# A helical minibinder on the loops of RidA

The binder covers a surface made mostly of loops on the enamine deaminase RidA from Chloroflexota. A proline-rich stretch near the start of the target chain lies beside loops that carry both positive and negative charges. All structures and binding outcomes here come from computation, and nothing has been measured.

Target sequence: MELEHINPVNICPAPGYSHVVKAGNTVYIAGQVGRKPDGSLAGLDVESQTDQIFKNLIAALESVGGGLENLVKTMVYVTDATHLAGFKKVRDKYLTGNLPAQTGVIVKLGTPEFKIEIEAIAFIP

Starting binder, 87 residues: SKKNGENLTGAQRRALKKEEKFYSDILRPIKMQAYFIVLQLEAIKNSGSTSQASQDRVKSLKQQKAPLAKQMKYYFPKLDAVLDKLN

Structure prediction before any mutation:
Amino acid sequence: MELEHINPVNICPAPGYSHVVKAGNTVYIAGQVGRKPDGSLAGLDVESQTDQIFKNLIAALESVGGGLENLVKTMVYVTDATHLAGFKKVRDKYLTGNLPAQTGVIVKLGTPEFKIEIEAIAFIP
Amino acid sequence: SKKNGENLTGAQRRALKKEEKFYSDILRPIKMQAYFIVLQLEAIKNSGSTSQASQDRVKSLKQQKAPLAKQMKYYFPKLDAVLDKLN
């Protein structure tokens, strides 16, 4: 089984880790935050951050020949329960059809402006 | 976006992959430099400092970032167009 380690150019830099690791048919995607490829935050609100996260997830999946339909698991980290409604509103625009397994928890994140982070696992047969 | 159901020829795919590498090799160091500037600006903002030293550092960091931002604004759309054809 070959491991592929990929840092897509169209996701912000990942010094010290890989955004994407493909292990056979299984794809592990590092937790994505609302940063644009240039590293700047897409917005202060949870909806803008979630929208950018899904763009980052799409970029990660495309780097290994997949798409959002290949997501099997998401782990959603929000900084406050009040962010869940905005997250769900944006998620429902991106994830249609067969939906991944999801875990959601309330935690602190590395930068005060981050309201949400999503890590993911995909399967590409 | 990607054209569904379209198959690129092997030669077309190789040419696009070379183009992708060209833009990626330009952008990767630029976005890394810009990213570390963004992190420093965020650290000053989150410190709450309004000192003259902090204000001078913010001005200097923004001046350093400006040419990087111009390059990224030029090259990212070109990379995105190549990626749209490949995906």
């Amino acid at each position: 089984m070959e491991l592929e380690h990929i840092n897509p150019v169209n996701i912000c830099p990942a010094p010290g880790y890989s955004h994407v690791v493909k292990a056979g048919n299984t794809v592990y995607i590092a937790g994505q935050v609302g940063r644009k490829p240039d590293g700047s935050l897409a917005g202060l609100d949870v909806e803008s951050q979630t929208d950018q996260i899904f763009k980052n997830l799409i970029a990660a999946l495309e780097s290994v020949g997949g798409g959002l339909e290949n997501l099997v698991k998401t782990m959603v980290y929000v900084t406050d329960a009040t962010h869940l409604a905005g997250f769900k509103k944006v998620r429902d625009k991106y994830l249609t059809g067969n939906l991944p397994a999801q875990t959601g928890v309330i935690v602190k994140l590395g930068t005060p402006e981050f309201k949400i982070e999503i890590e993911a696992i995909a399967f590409i047969p | 976006s990607k054209k569904n159901g379209e198959n690129l020829t092997g030669a077309q795919r190789r040419a696009l992959k070379k183009e992708e590498k060209f833009y990626s090799d330009i952008l990767r160091p630029i976005k890394m430099q810009a990213y570390f500037i963004v992190l420093q600006l965020e650290a000053i903002k989150n410190s709450g400092s309004t000192s003259q030293a902090s204000q001078d550092r913010v001005k200097s960091l923004k001046q350093q970032k400006a040419p990087l931002a111009k390059q990224m604004k030029y090259y990212f759309p070109k990379l995105d167009a190549v990626l749209d054809k490949l995906n």

The binder's helix 1 runs across target residues V9, P13, P15, R35, G39, P112 and E113. Helix 2 meets the target's V9, P37 and D38, and the binder's tail reaches the target's E62. Every mutation is in the binder. Each variant is built on and compared with the template, meaning the best design so far, which is initially the starting binder.

## The R35 to S40 loop and its surroundings

Can I order K45E with F76W without worrying about losing binding? No, predicted binding drops sharply. The binder's K45 forms a salt bridge with target E113, whereas E45 puts like charges close together. In helix 2, W76 keeps the phenylalanine's contacts with target V9 and P37 and adds N10. Repulsion is the likelier cause, though the mutations are not tested separately.

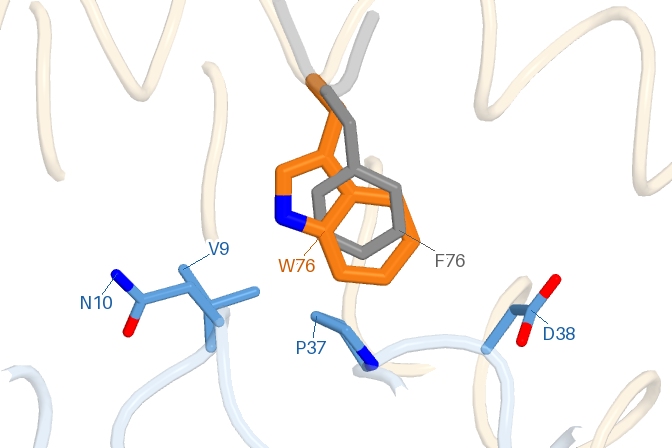
F76W near target V9, N10, P37 and D38, with the old side chain gray, the new one orange and the target's residues blue. Dashes in these pictures mark polar contacts in a single prediction; the text follows the consensus of the predictions, so the two can differ.

What is the best estimate for A34V with V38L: stronger, weaker or unchanged binding? Much weaker, by this estimate. In the template, A34 grazes target D38 and V38 rests against target G39. The variant cannot be placed reliably on the target. Both new side chains are larger, so crowding against this loop is plausible.

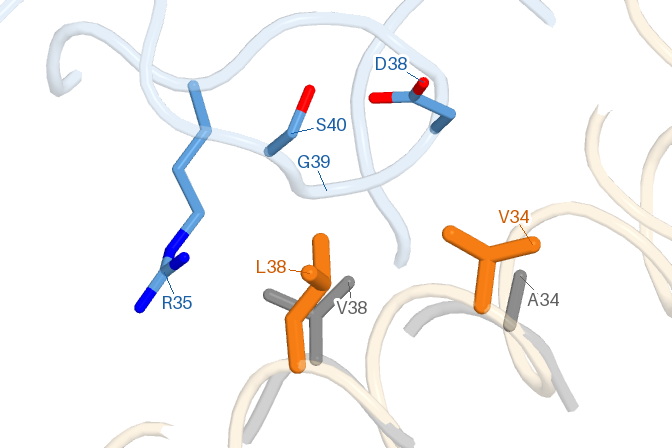
V38L and A34V overlaid on the template's pose, beside target R35, D38, G39 and S40.

Does K3R with V38I give better affinity than the template has? Yes, predicted affinity is better. K3, in the binder's opening loop, has no steady partner, while R3 brushes target E62, G66, G67 and E69, an acidic patch suited to arginine. I38 stays against target G39 with an extra methyl group. Binder F76 also gains target D38, and binder L83 gains N10. Either mutation may be responsible, and both enter the template.

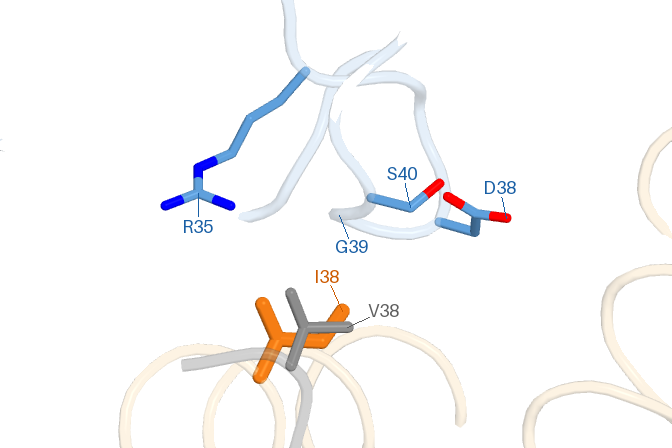
V38I beside target R35, D38, G39 and S40.

Does Y75I with N87Q disrupt association with the target? Yes, the modelled association is weaker. Neither tyrosine nor isoleucine at position 75 in helix 2 touches the target consistently, and the terminal Q87 lies against target E62 as N87 does. The contacts do not explain this loss.

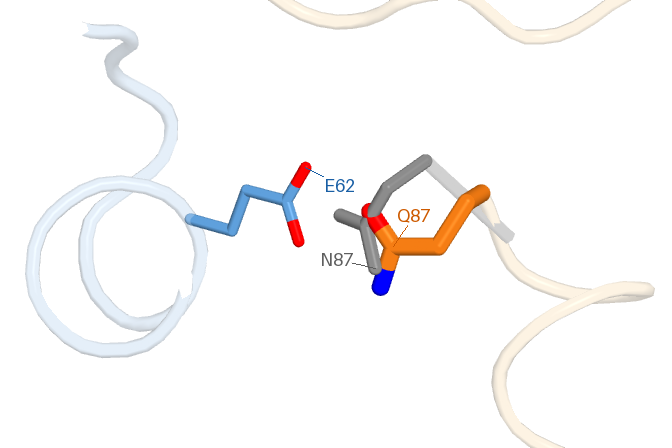
N87Q next to target E62.

Could I order I38T with M72F and expect binding to hold? No, binding is predicted to fall steeply. T38 keeps target G39, reaches S40 and hydrogen-bonds to the backbone of target D38. In helix 2, F72 meets target P37 in place of the methionine's partner, D38. Other contacts form, but binder S24, Y35 and F76 lose target V9, R35 and D38, respectively. The new hydrogen bond apparently cannot offset this rearrangement.

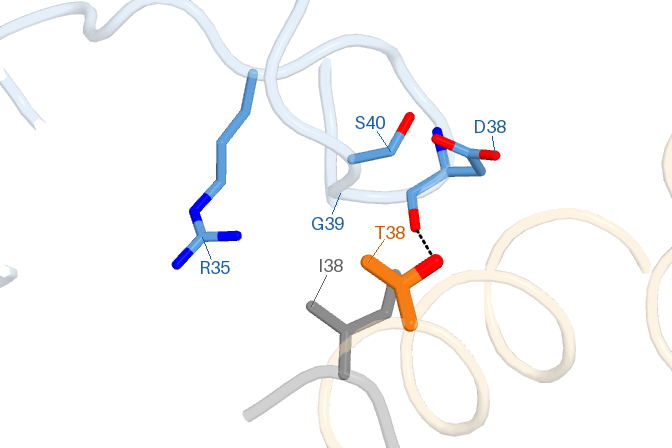
I38T with target R35, D38, G39 and S40.

## Helix 1 along V9 and toward R35

Would S24M with K31R strengthen, weaken or preserve binding? Weaken it, according to the prediction. M24 touches target V9, as the serine does. K31 hydrogen-bonds to the target backbone at P8, V9 and I11, but R31 keeps only the V9 bond while still lying against V9 and P13. Binder R28 also loses its bond to the backbone of target N7. Arginine's broad tip may fit this stretch less neatly than lysine's.

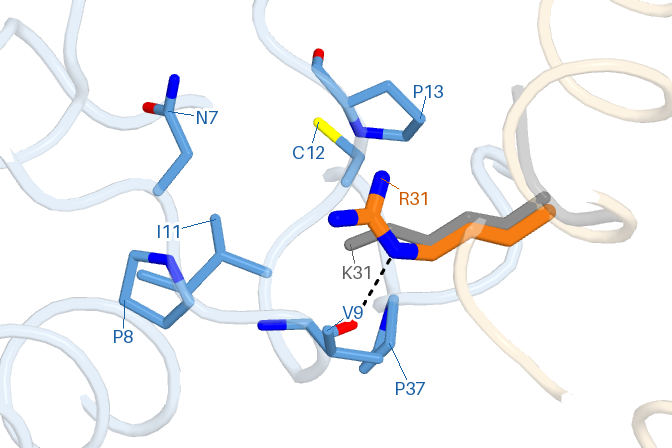
K31R among target N7, P8, V9, I11, C12, P13 and P37.

Is affinity better with S24F and F36L than in the template? No, predicted affinity is far poorer, and no dependable binding pose emerges. The template's S24 touches target V9, and its F36 covers target P15. A ring may be too bulky at position 24, or leucine may be a poor substitute for an aromatic face against proline.

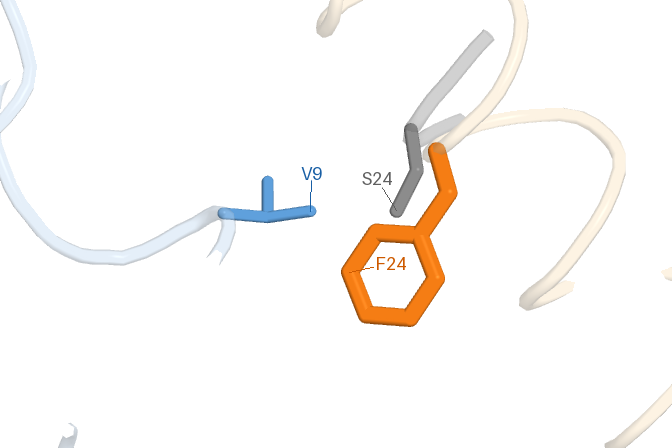
S24F next to target V9.

Does S24W with E42Q disturb the association? Yes, severely in the prediction, which leaves the binder's position uncertain. Tryptophan replaces the small serine beside target V9, and glutamine removes the charge that binder E42 uses to pair with target R35. Every variant that enlarges position 24 fares worse, but each carries another mutation that could be responsible.

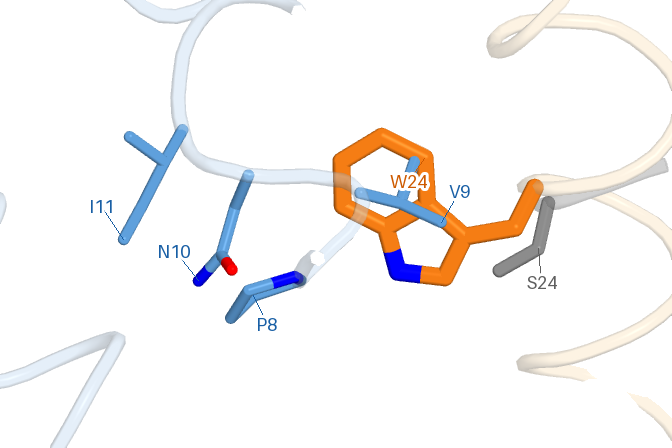
S24W overlaid on the template's pose, near target P8, V9, N10 and I11.

Can I order K31E with L39E without risking binding? No, a large loss is predicted, with no trustworthy pose. Glutamate cannot donate the hydrogen bonds that K31 gives to the target backbone, and it may be repelled by the carbonyl oxygens there. The template's L39 only skims target R35, and nothing shows that an acid in its place forms a salt bridge.

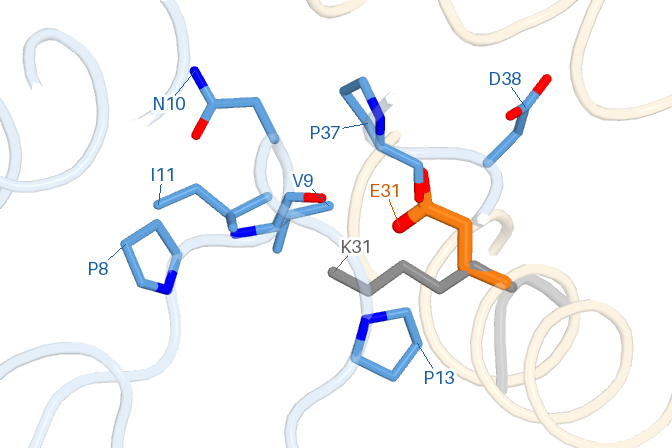
K31E overlaid on the template's pose, with target P8, V9, N10, I11, P13, P37 and D38.

## From the P13 loop to E113

Is M32L with I38M likely to strengthen, weaken or preserve binding? Weaken it greatly, by this estimate. L32 keeps the methionine's contact with target P13, and M38 keeps target G39 while extending to R35. Contacts alone do not account for the drop. Possibly the target's glycine loop suits compact valine or isoleucine better than a long, flexible side chain.

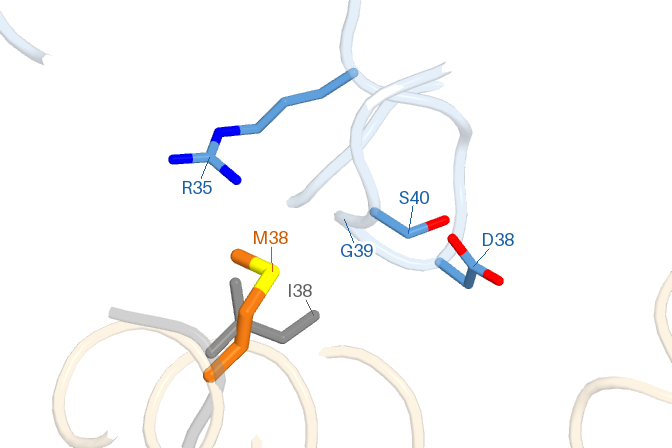
I38M beside target R35, D38, G39 and S40.

Does K31A with N46Y give higher affinity than the template? Yes, computed affinity improves. A31 gives up the lysine's backbone hydrogen bonds and only grazes target P13 and P37. Farther along helix 1, N46 touches just target P112, whereas Y46 spreads over T111, P112 and E113 and hydrogen-bonds to E113. Binder M32 gains target P15, and binder Y35 trades target G39 for C12.

The tyrosine's wider reach is an appealing explanation, although alanine may also let the helix settle differently. The lysine's bonds are dispensable in this combination. Both mutations join the template.

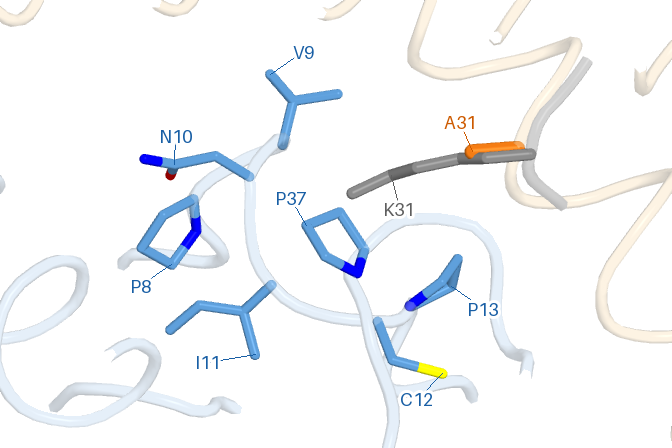
K31A among target P8, V9, N10, I11, C12, P13 and P37.

Does Y35F with L83N disrupt association? No, predicted association is about the same. F35 keeps the tyrosine's contacts with target P13, P15 and R35, exchanging C12 for G39. In helix 2, N83 only brushes target N10, which the leucine rests against. This suggests that the ring at position 35 matters more than its hydroxyl. With no clear gain, the template keeps Y35 and L83.

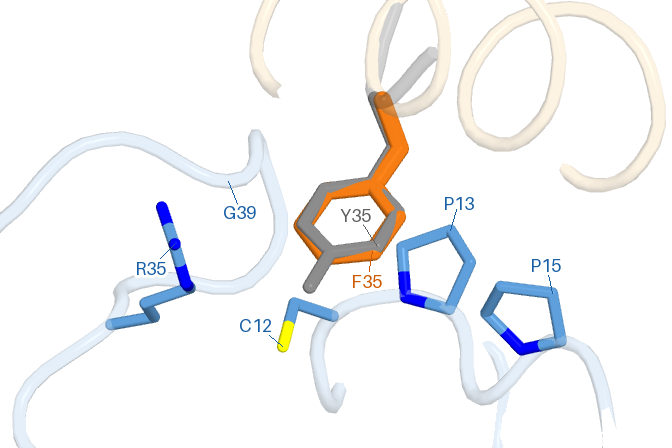
Y35F with target C12, P13, P15, R35 and G39.

Can I order R28E with Y46L and count on keeping the binding? No, binding is predicted to drop. E28 still touches target V9 but loses the arginine's hydrogen bond to the backbone of N7. L46 retains only target P112, giving up T111 and the hydrogen bond to E113. Binder R3 gains a bond to the backbone of target G66, which seems insufficient compensation.

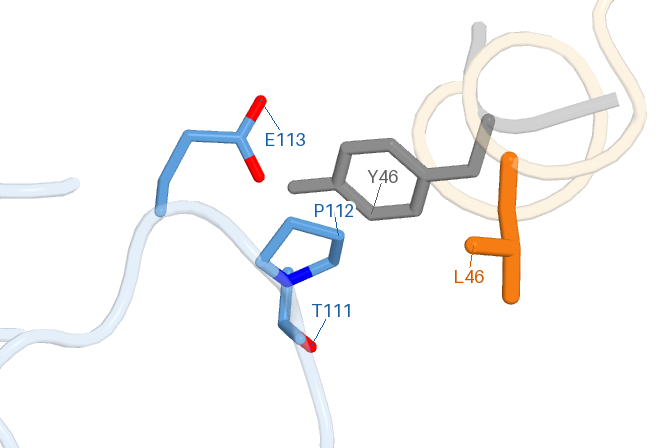
Y46L beside target T111, P112 and E113.

## The central loops and the two helices

What would I38T with L83A do to binding? Weaken it, by the computed estimate. T38 stays against target G39 and again bonds to the backbone of D38. A83 leaves target N10 and just reaches E62. Binder A34 and Y35 gain contacts around target D38 and G39, but binder M32 and F36 lose target P15, and Y35 loses target R35. Both threonine variants suggest that bonding to this loop may shift helix 1 unfavorably.

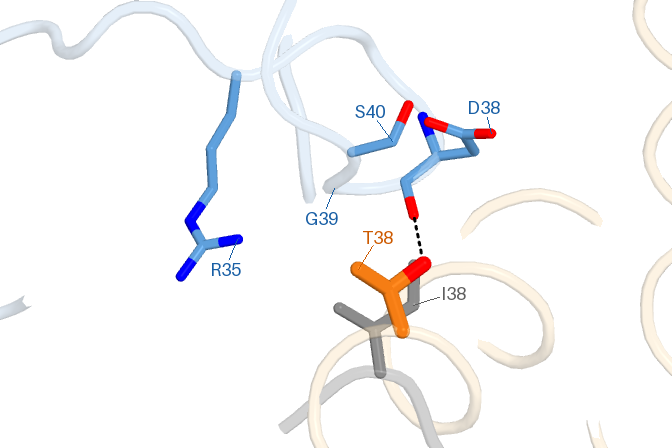
I38T near target R35, D38, G39 and S40.

Does K45H with L79K improve on the template's affinity? No, predicted affinity is much poorer. H45 replaces the salt bridge to target E113 with a hydrogen bond, and K79 brings a charge beside the nonpolar target V9, where leucine is a natural match. Both changes could be costly. Binder K65 gains a salt bridge to target D38 and F76 gains N10, while binder Y35 and N87 lose target R35 and E62, respectively.

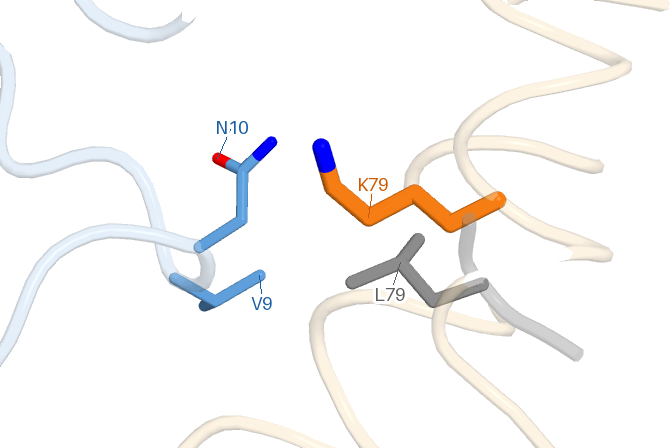
L79K next to target V9 and N10.

Does Y35Q with E42I interfere with association? Yes, the predicted disruption is large, and no convincing pose remains. The template's Y35 spans target C12, P13, P15 and R35, and its E42 forms a salt bridge with the same arginine. Removing ring and charge together probably leaves the middle of the interface poorly anchored.

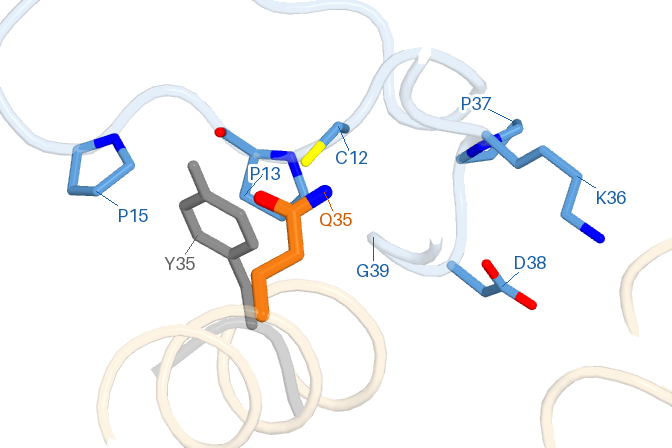
Y35Q overlaid on the template's pose, with target C12, P13, P15, K36, P37, D38 and G39.

Could I order A31I with M72D without worrying about binding? No, modelled binding falls sharply, and the variant has no reliable placement. The template's A31 grazes target P13 and P37, and its M72 lies against target D38. Aspartate at 72 would probably face a like charge. Isoleucine's branching may also be awkward at 31, where both alanine and the long, slender lysine fit.

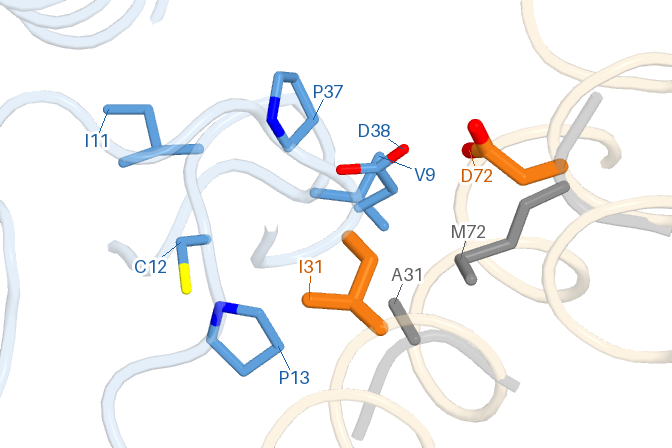
A31I and M72D overlaid on the template's pose, near target V9, I11, C12, P13, P37 and D38.

Would Y35T with L83V strengthen, weaken or preserve binding? Weaken it considerably, by this estimate. T35 keeps target P13 and P15 but loses C12 and R35, and binder M32 loses P15. V83 leaves target N10 and skims E62. Since an earlier variant tolerates losing L83, the missing ring is the stronger suspect.

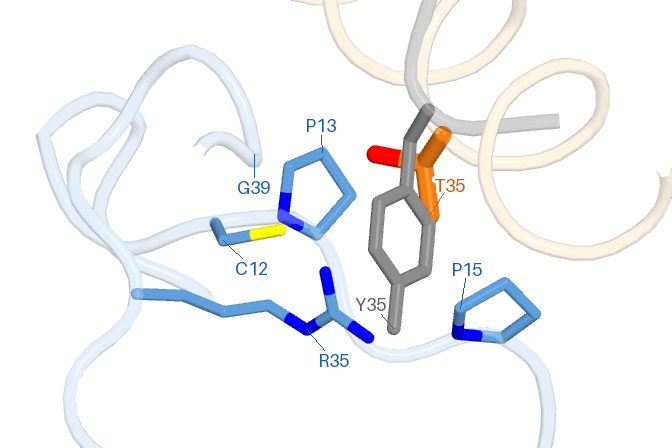
Y35T among target C12, P13, P15, R35 and G39.

Does Y35Q with K45N give better affinity than the template? No, predicted affinity is far poorer. Q35 touches target C12 and P13 but loses P15 and R35. The short, neutral N45 only brushes target E113, so the lysine's salt bridge is gone. Lost aromatic contact and lost charge pairing may both contribute.

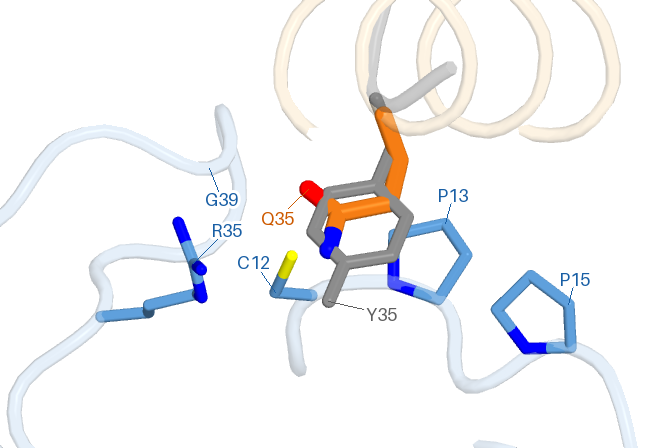
Y35Q beside target C12, P13, P15, R35 and G39.

## The whole interface

The best design overall carries K3R, K31A, V38I and N46Y. Its predicted binding is far better than the starting binder's, and its interface is modelled with confidence. In this complex, binder R3 forms a salt bridge with target E69, lies against G66 and hydrogen-bonds to the backbone of G65.

Final binder sequence: SKRNGENLTGAQRRALKKEEKFYSDILRPIAMQAYFIILQLEAIKYSGSTSQASQDRVKSLKQQKAPLAKQMKYYFPKLDAVLDKLN

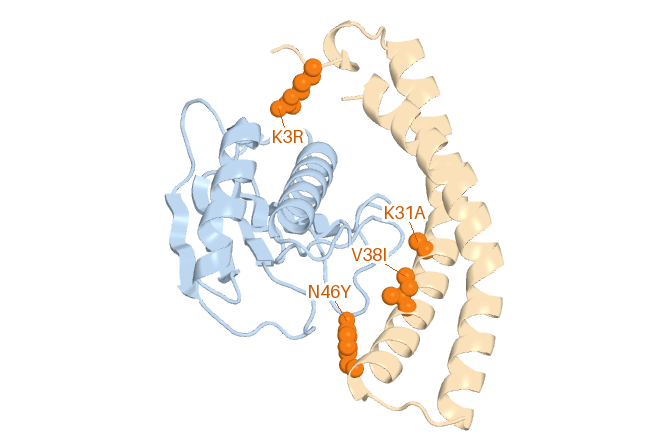
The whole final complex, with the target pale blue, the binder pale orange and the side chains that differ from the start as orange spheres.

Because mutations come in pairs, preferences at single positions are inferences. The predictions favor an aromatic ring at binder position 35, either tyrosine or phenylalanine, over target P13, P15 and R35, with binder M32 and F36 beside it. They favor isoleucine at 38 against target G39, and tyrosine at 46 across target T111 to E113, alongside alanine at 31.

They also favor complementary charges, with binder E42 facing target R35, K45 facing E113 and R3 facing E69. Around target V9, the preferred binder has a small S24, a hydrogen-bond donor in R28 and a nonpolar L79, while its M72 and F76 cover target P37 and D38.

The predictions argue against acids facing target D38, E113 or the backbone near V9, and against a charge at binder position 79. They likewise disfavor bulk at 24, threonine, leucine or methionine at 38, and giving up the ring at 35 or the charges at 42 and 45.